# A nanobody against a DUF5329 domain-containing protein

The starting design is a 124-residue nanobody that sits against helices and an adjoining loop of its target, a DUF5329 domain-containing protein. All structures and binding outcomes here are computed, not measured.

Target sequence: MRTQSITALVLSLASQSALASTASDVLYLIEQMNSSPCTFIRNGDEHNGQEAAAHLRRKWDYAKDDVTSTQVFIDEVASKSWFTGRAYQVVCDGQSTSSAEWLSQKLLSKPN

Starting nanobody: QLQLVESGGGLVQAGGSLRLSCTASGRTISMGWFRQGPGKEREFVASIIWFGGNAYYADSVKGRFTISRDNAKNTLYLQMNSLKSEDTAVYYCAKINLSSVGTEDLTTDDVAVWGKGTRVTVSS

Backbone model:
């Protein structure tokens, strides 16, 4: 078996594994939002977790071909309005944080 | 792979109008038009955020060109009015990189996918 063939096969498998891991992370993050009691702020409007998760699922479904990693999803899809550029916010127990930070913390807590 | 197919180019007299179309084979978040005149680099013309978004224009075309889209047909348009000889170029439909969505000063580095181009010639 030629060394080039083995190298090509390994690269192909790694690429498929990375994409599967990204999709798994994204679905986990959407569910964390869906089940969250926090208030999600989008362009100045308040949404509950279920509404925010449904909106984020629609953005994910629309953008998944452009999302190459979980970090790209957080940074370019989940954290800001494509229309206005305004960063999304999360208010939990009266304390506000960016959606990017909130999602990053949820991702760090994801069970392996 | 996303495919972009332009149409509507042709020969038009200065002062005239022309509408370009670009059909996309898949979903996009932001799309635009670039052009390359004879002996020039490819340059930004206009871009739009697909759903309800802002349109952005190069200074040289503001007030004369209008970018729009039809979601049902998955088609991007460029309405070009008051055409000038300096508008002579090959016009390219473009998918904008996700990280560049909403950027006003787009360059060719901000493009993920190019169309084949359609030629516009403006005669005096």
């Amino acid at each position: 078996m030629r060394t080039q063939s083995i190298t090509a096969l390994v690269l192909s498998l790694a690429s498929q594994s990375a994409l599967a891991s990204t999709a798994s992370d994204v679905l986990y993050l959407i569910e964390q939002m869906n089940s969250s009691p926090c208030t999600f702020i989008r362009n100045g409007d308040e949404h509950n977790g279920q509404e925010a998760a449904a909106h984020l699922r629609r953005k994910w479904d629309y953008a998944k071909d452009d999302v190459t990693s979980t970090q790209v999803f957080i940074d370019e899809v989940a954290s800001k309005s494509w229309f206005t550029g305004r960063a999304y916010q999360v208010v939990c127990d009266g304390q506000s944080t960016s959606s990017a930070e909130w999602l990053s913390q949820k991702l760090l807590s994801k069970p392996n | 792979q996303l495919q972009l197919v332009e149409s509507g180019g042709g020969l038009v007299q200065a002062g005239g109008s022309l509408r370009l179309s670009c059909t996309a084979s898949g979903r996009t978040i932001s799309m635009g038009w670039f052009r390359q005149g004879p002996g020039k680099e490819r340059e930004f013309v206009a871009s739009i955020i697909w759903f309800g978004g802002n349109a952005y224009y190069a200074d040289s075309v503001k007030g004369r060109f209008t970018i729009s889209r039809d979601n049902a047909k998955n088609t991007l348009y460029l309405q070009m009015n008051s055409l000038k000889s300096e508008d002579t170029a090959v016009y390219y439909c473009a998918k904008i990189n996700l990280s560049s969505v909403g950027t006003e000063d787009l360059t060719t580095d901000d493009v993920a996918v190019w169309g084949k181009g359609t030629r516009v010639t403006v005669s005096s």

Numbering runs sequentially along each chain, without an antibody scheme. Binder Ile29 lies against target Tyr62, Ala63 and Trp82. Binder Arg27, Thr28 and Phe51 also meet Tyr62, while binder Leu98 and Val101 rest on Trp82. Binder Lys95 forms a salt bridge with target Asp66.

Every mutation is in the binder, and each design is compared with the working design, the most favored one up to that point.

## Around target Tyr62 and Trp82

Q: Should I prioritize Ile29 to Val when choosing which binders to make?

A: Yes, predicted binding rises sharply, and this becomes the working design. Valine, one carbon smaller, keeps the contacts with target Tyr62, Ala63 and Trp82. Binder Ile49, Trp50 and Phe51 gain contacts with target Trp82, Tyr62 and Arg58 respectively, though the backbone of binder Thr28 loses its hydrogen bond to Tyr62. The smaller side chain may let the neighboring loop settle closer.

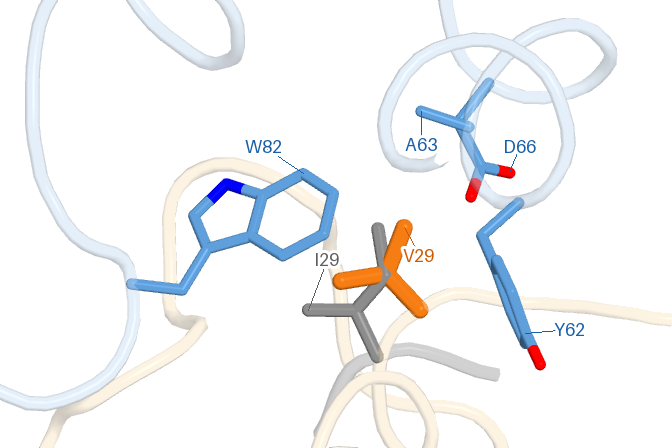
Ile29 to Val beside target Tyr62, Ala63 and Trp82, with the old side chain gray, the new one orange and target residues blue. In every panel, a dashed line is a polar contact in that particular model; the description keeps to bonds found in a majority of the models.

Q: What happens to affinity when Gly102 to Trp is introduced?

A: Predicted affinity falls steeply, so glycine stays. Glycine only grazes target Trp82, whereas tryptophan lies against target Lys80, Trp82 and Gly85. Binder Ile49 loses its contact with Trp82, suggesting that the large ring disturbs existing packing.

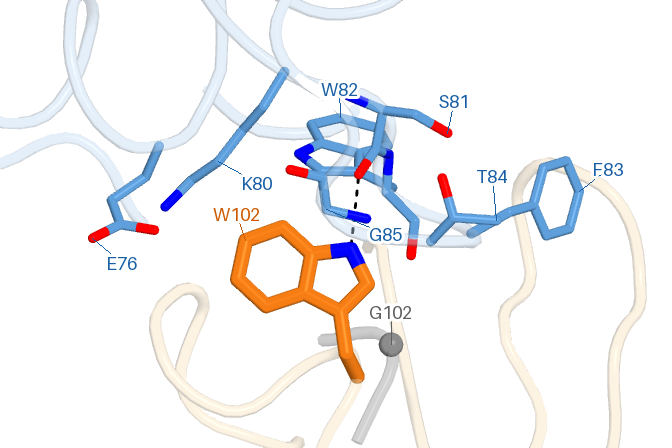
Gly102 to Trp, with target Lys80, Trp82 and Gly85.

Q: Would ordering Val29 to Asn, Asn54 to Asp, Leu98 to Trp and Ser99 to Thr together give me a better binder?

A: No, a much worse one is predicted. Beforehand, binder Val29 and Leu98 both touch target Trp82, and binder Asn54 meets target Phe83. The mutant cannot be placed reliably, so its contacts are unknown. Polarity at 29 or bulk at 98 could be responsible, but neither is isolated.

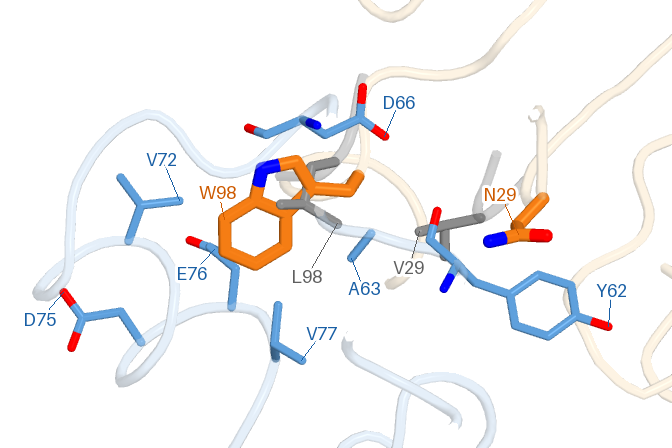
Leu98 to Trp and Val29 to Asn, overlaid on the earlier pose near target Tyr62, Asp66 and Glu76.

Q: Would Phe51 to Leu be a gain or a loss for binding?

A: A predicted gain, and it is carried forward. Phenylalanine touches target His55, Arg58, Lys59, Tyr62 and Trp82, and leucine keeps all but His55. Leucine's nonpolar side chain suits aromatic rings and the carbon stems of arginine and lysine, but the contacts do not explain its advantage.

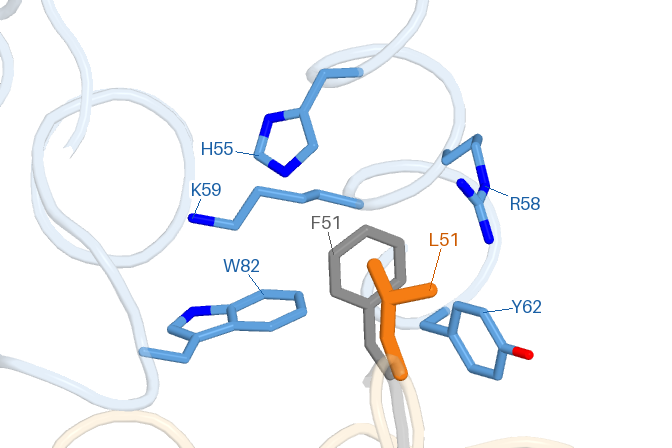
Phe51 to Leu among target His55, Arg58, Lys59, Tyr62 and Trp82.

Q: Please excuse the basic question, but what does Val29 to Ile now do to affinity?

A: It greatly reduces computed affinity, so valine stays. Both residues touch target Ala63 and Trp82. With isoleucine, however, binder Leu51 loses target Lys59 and Trp82, and binder Tyr56 stops resting on target Phe83. The extra carbon may hold that loop away.

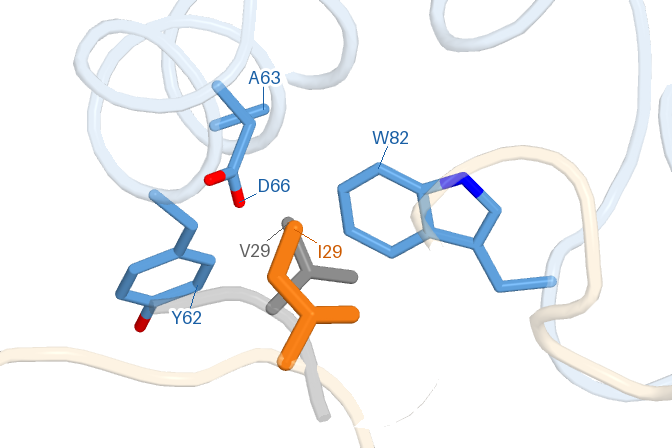
Val29 to Ile, with target Tyr62, Ala63 and Trp82.

## From the rim at target Glu76 and Phe83 to Ala63

Q: Should I prioritize a design combining Gly52 to Asp, Ala55 to Tyr, Asn97 to Leu and Ser99 to Asn?

A: Yes, modelled binding rises, and all four join the working design. Binder positions 52 and 97 have no consistent target contact before or after, and 99 still only brushes target Glu76. The new Tyr55 just reaches target Phe83, and binder Thr28 gains a hydrogen bond to target Asp66. That bond may help, but no single mutation can take the credit.

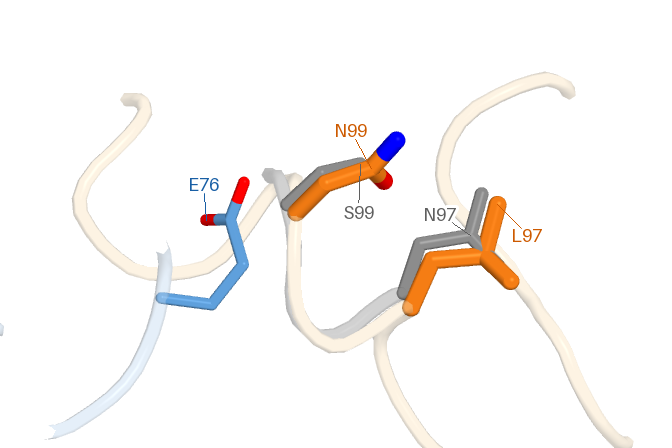
Ser99 to Asn and Asn97 to Leu, with target Glu76.

Q: What happens to affinity with Val29 to Glu?

A: Expected affinity drops sharply, and the mutation is set aside. Valine nestles against target Tyr62, Ala63 and Trp82, while the glutamate design has no dependable placement. Burying a charge against this largely nonpolar patch is probably costly, especially near acidic target Asp66.

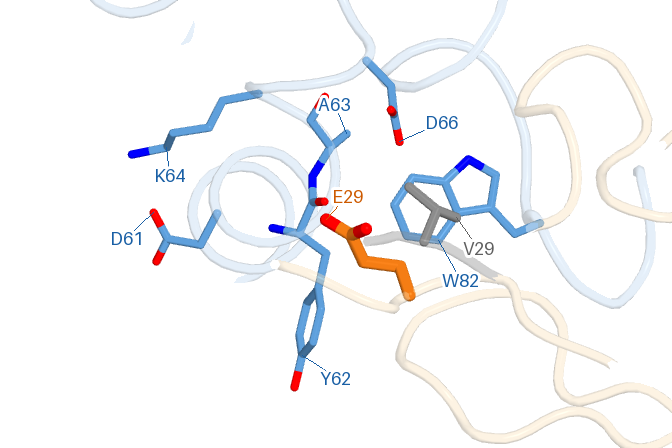
Val29 to Glu, overlaid on the earlier pose beside target Tyr62, Ala63, Asp66 and Trp82.

Q: Would ordering Asn54 to Ser give me a better binder than I have now?

A: No, an equivalent one is predicted, so asparagine stays. Either small polar residue leans on target Phe83, which suggests that the contact does not need the amide.

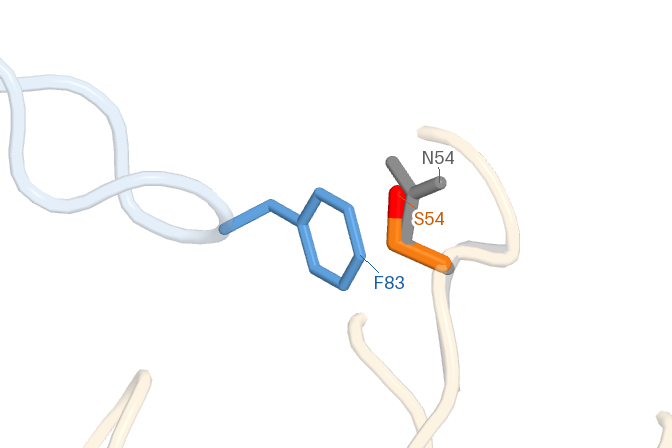
Asn54 to Ser beside target Phe83.

Q: Would Asn99 to Arg be a gain or a loss?

A: Neither, as computed, and the working design stands. Both side chains only skim target Glu76. Arginine offers an opposite charge, but no salt bridge appears.

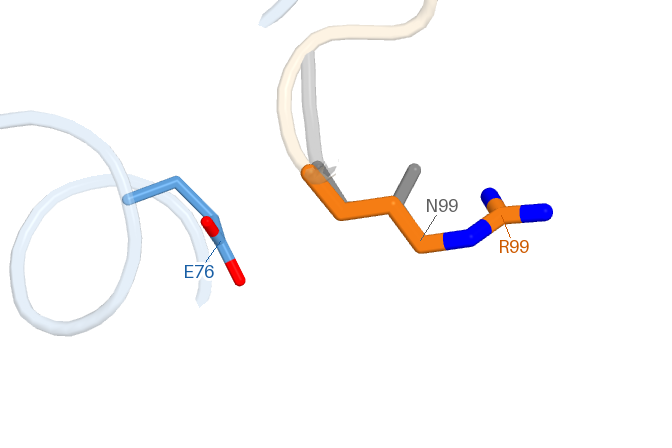
Asn99 to Arg near target Glu76.

Q: What does Leu97 to Arg do to affinity?

A: It leaves predicted affinity about the same, so leucine stays. Neither residue keeps in touch with the target, which probably explains why a nonpolar and a charged side chain serve equally well.

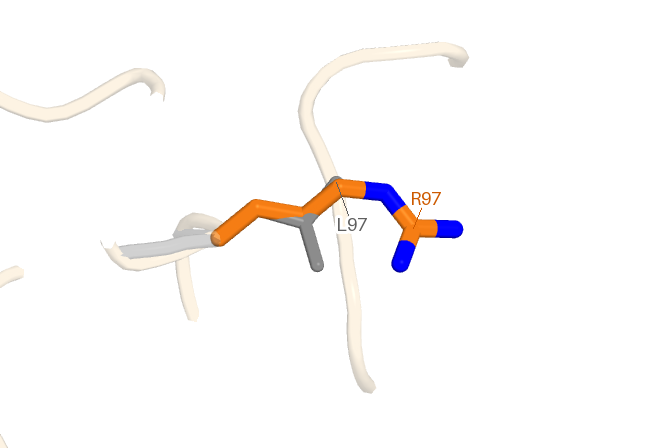
Leu97 to Arg, with no target residue close enough to draw.

Q: Should I prioritize Val29 to Asp?

A: No, predicted binding falls a long way. Valine's seat against target Tyr62, Ala63 and Trp82 gives way to an uncertain pose. Aspartate is shorter than glutamate yet also fares badly, pointing to charge and polarity more than length.

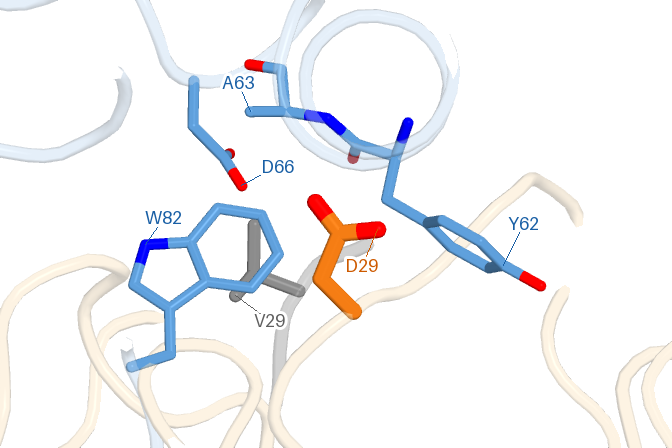
Val29 to Asp, overlaid on the earlier pose beside target Tyr62, Ala63, Asp66 and Trp82.

## Target Asp66 and the aromatic side chains

Q: What happens to affinity when Thr28 to Ser, Trp50 to Phe, Asn99 to Ser and Gly102 to Ser are introduced together?

A: Modelled affinity holds about steady, and none is kept. Ser28 loses the hydrogen bond to target Asp66, Phe50 still meets target Tyr62, and the serines at 99 and 102 make only glancing contacts. Binder Asn71 gains packing and a hydrogen bond with Tyr62, and binder Leu98 reaches target Trp82, so gains may offset the loss.

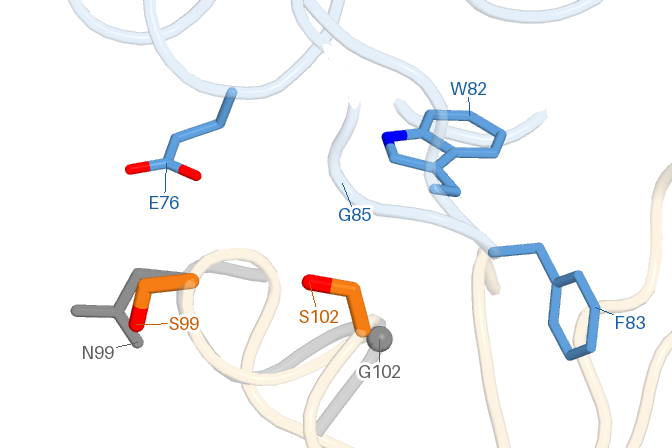
Gly102 to Ser and Asn99 to Ser, with target Glu76, Trp82, Phe83 and Gly85.

Q: Would ordering Leu98 to Phe give me a better binder?

A: No, a worse one is expected, so leucine stays. Leucine rests against target Asp66 and Glu76. Phenylalanine adds target Ala63, Val72, Val77 and Trp82, but binder Thr28 loses its hydrogen bond to Asp66. The ring may crowd this area despite touching more of it.

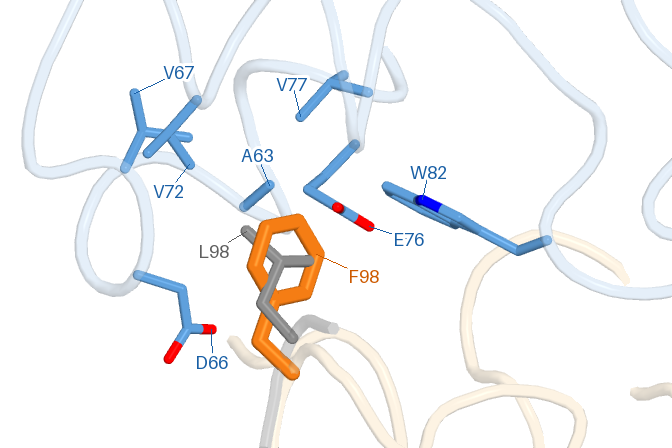
Leu98 to Phe among target Ala63, Asp66, Val72, Glu76, Val77 and Trp82.

Q: Would Arg27 to Leu, Thr28 to Arg, Val29 to Phe and Leu51 to Ile together be a gain or a loss?

A: A large predicted loss, and all are dropped. In the working design, binder Arg27, Val29 and Leu51 touch target Tyr62, and binder Thr28 bonds to target Asp66. The mutant has no trustworthy pose. A ring at 29 may be too big, though any of the four could contribute.

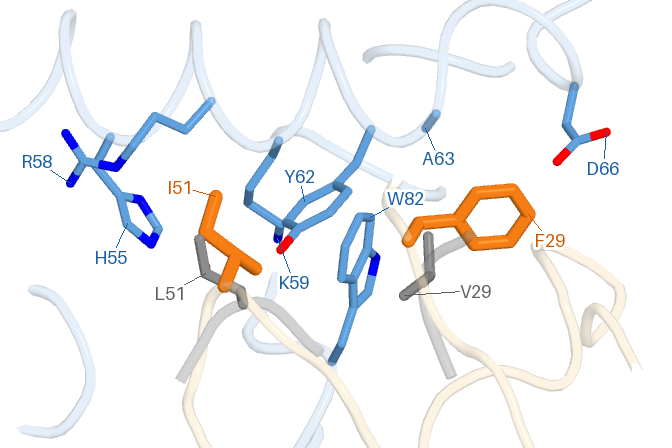
Leu51 to Ile and Val29 to Phe, with target Arg58, Tyr62, Ala63 and Trp82.

Q: What does combining Trp50 to Phe, Leu51 to Phe, Asn54 to Ser and Asn99 to Arg do to affinity?

A: Computed affinity hardly moves, and the working design stands. Binder positions 50, 54 and 99 keep their partners, and Phe51 adds target His55 and Lys59. Binder Leu98 gains target Trp82, while binder Thr28 loses its bond to target Asp66. Leucine's earlier advantage at 51 may therefore depend on its neighbors.

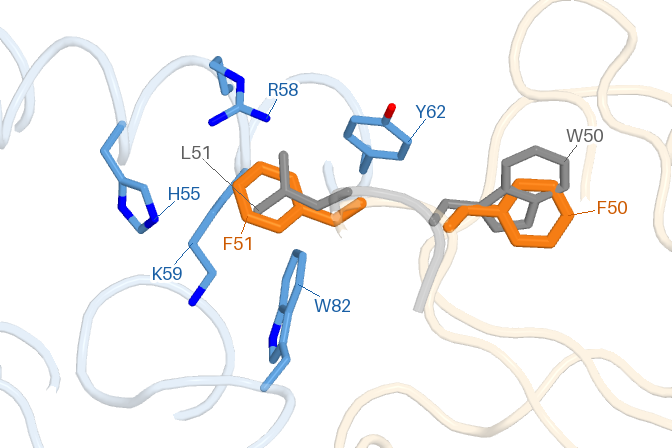
Leu51 to Phe and Trp50 to Phe, with target His55, Arg58, Lys59, Tyr62 and Trp82.

Q: Should I prioritize Tyr56 to Thr?

A: There is no particular reason to, as predicted binding is essentially unchanged. Tyrosine, which is retained, lies against target Phe83 and hydrogen-bonds to its backbone, whereas threonine scarcely reaches it. These interactions seem dispensable, perhaps because water can satisfy the backbone instead.

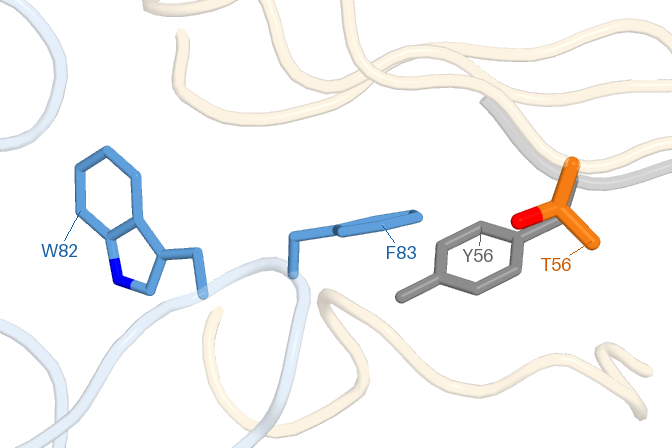
Tyr56 to Thr near target Trp82 and Phe83.

Q: What happens to affinity when Val29 to Ile is introduced into this working design?

A: Predicted affinity falls, so valine stays. Both residues touch target Tyr62, Ala63 and Trp82, so the contacts do not explain the drop, though it agrees with a tight size limit here.

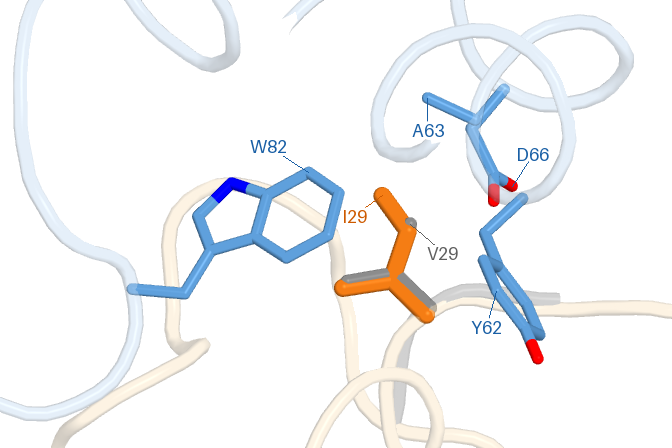
Val29 to Ile beside target Tyr62, Ala63, Asp66 and Trp82.

## The whole interface

The best design overall carries Ile29 to Val, Phe51 to Leu, Gly52 to Asp, Ala55 to Tyr, Asn97 to Leu and Ser99 to Asn. It is predicted to bind far better than the start, with a confidently modelled interface.

Final nanobody: QLQLVESGGGLVQAGGSLRLSCTASGRTVSMGWFRQGPGKEREFVASIIWLDGNYYYADSVKGRFTISRDNAKNTLYLQMNSLKSEDTAVYYCAKILLNSVGTEDLTTDDVAVWGKGTRVTVSS

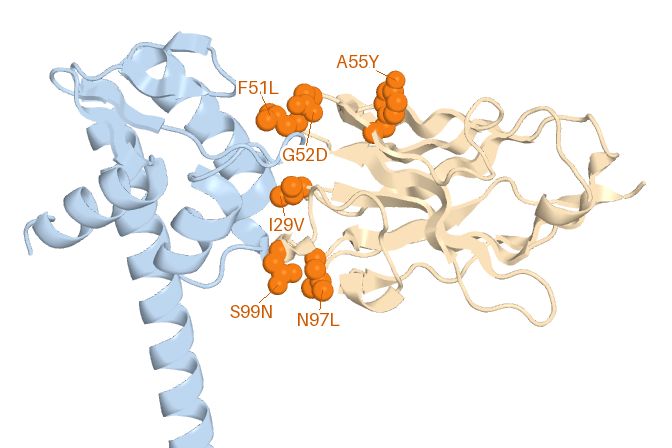
The final complex, with the target pale blue, the binder pale orange and side chains that differ from the start as orange spheres.

The predictions favor compact nonpolar packing around target Tyr62, Ala63 and Trp82. They prefer valine at binder position 29, leucine at 98 and, less firmly, leucine at 51. Binder Arg27, Ile49, Val101 and an aromatic residue at 50 complete that surface, while binder Lys95 and Thr28 give target Asp66 polar partners. Binder positions 54, 56, 97 and 99 tolerate the single mutations tried.

The predictions argue against acidic or larger side chains at 29, phenylalanine at 98 and tryptophan at 102, even where the added bulk touches more of the target.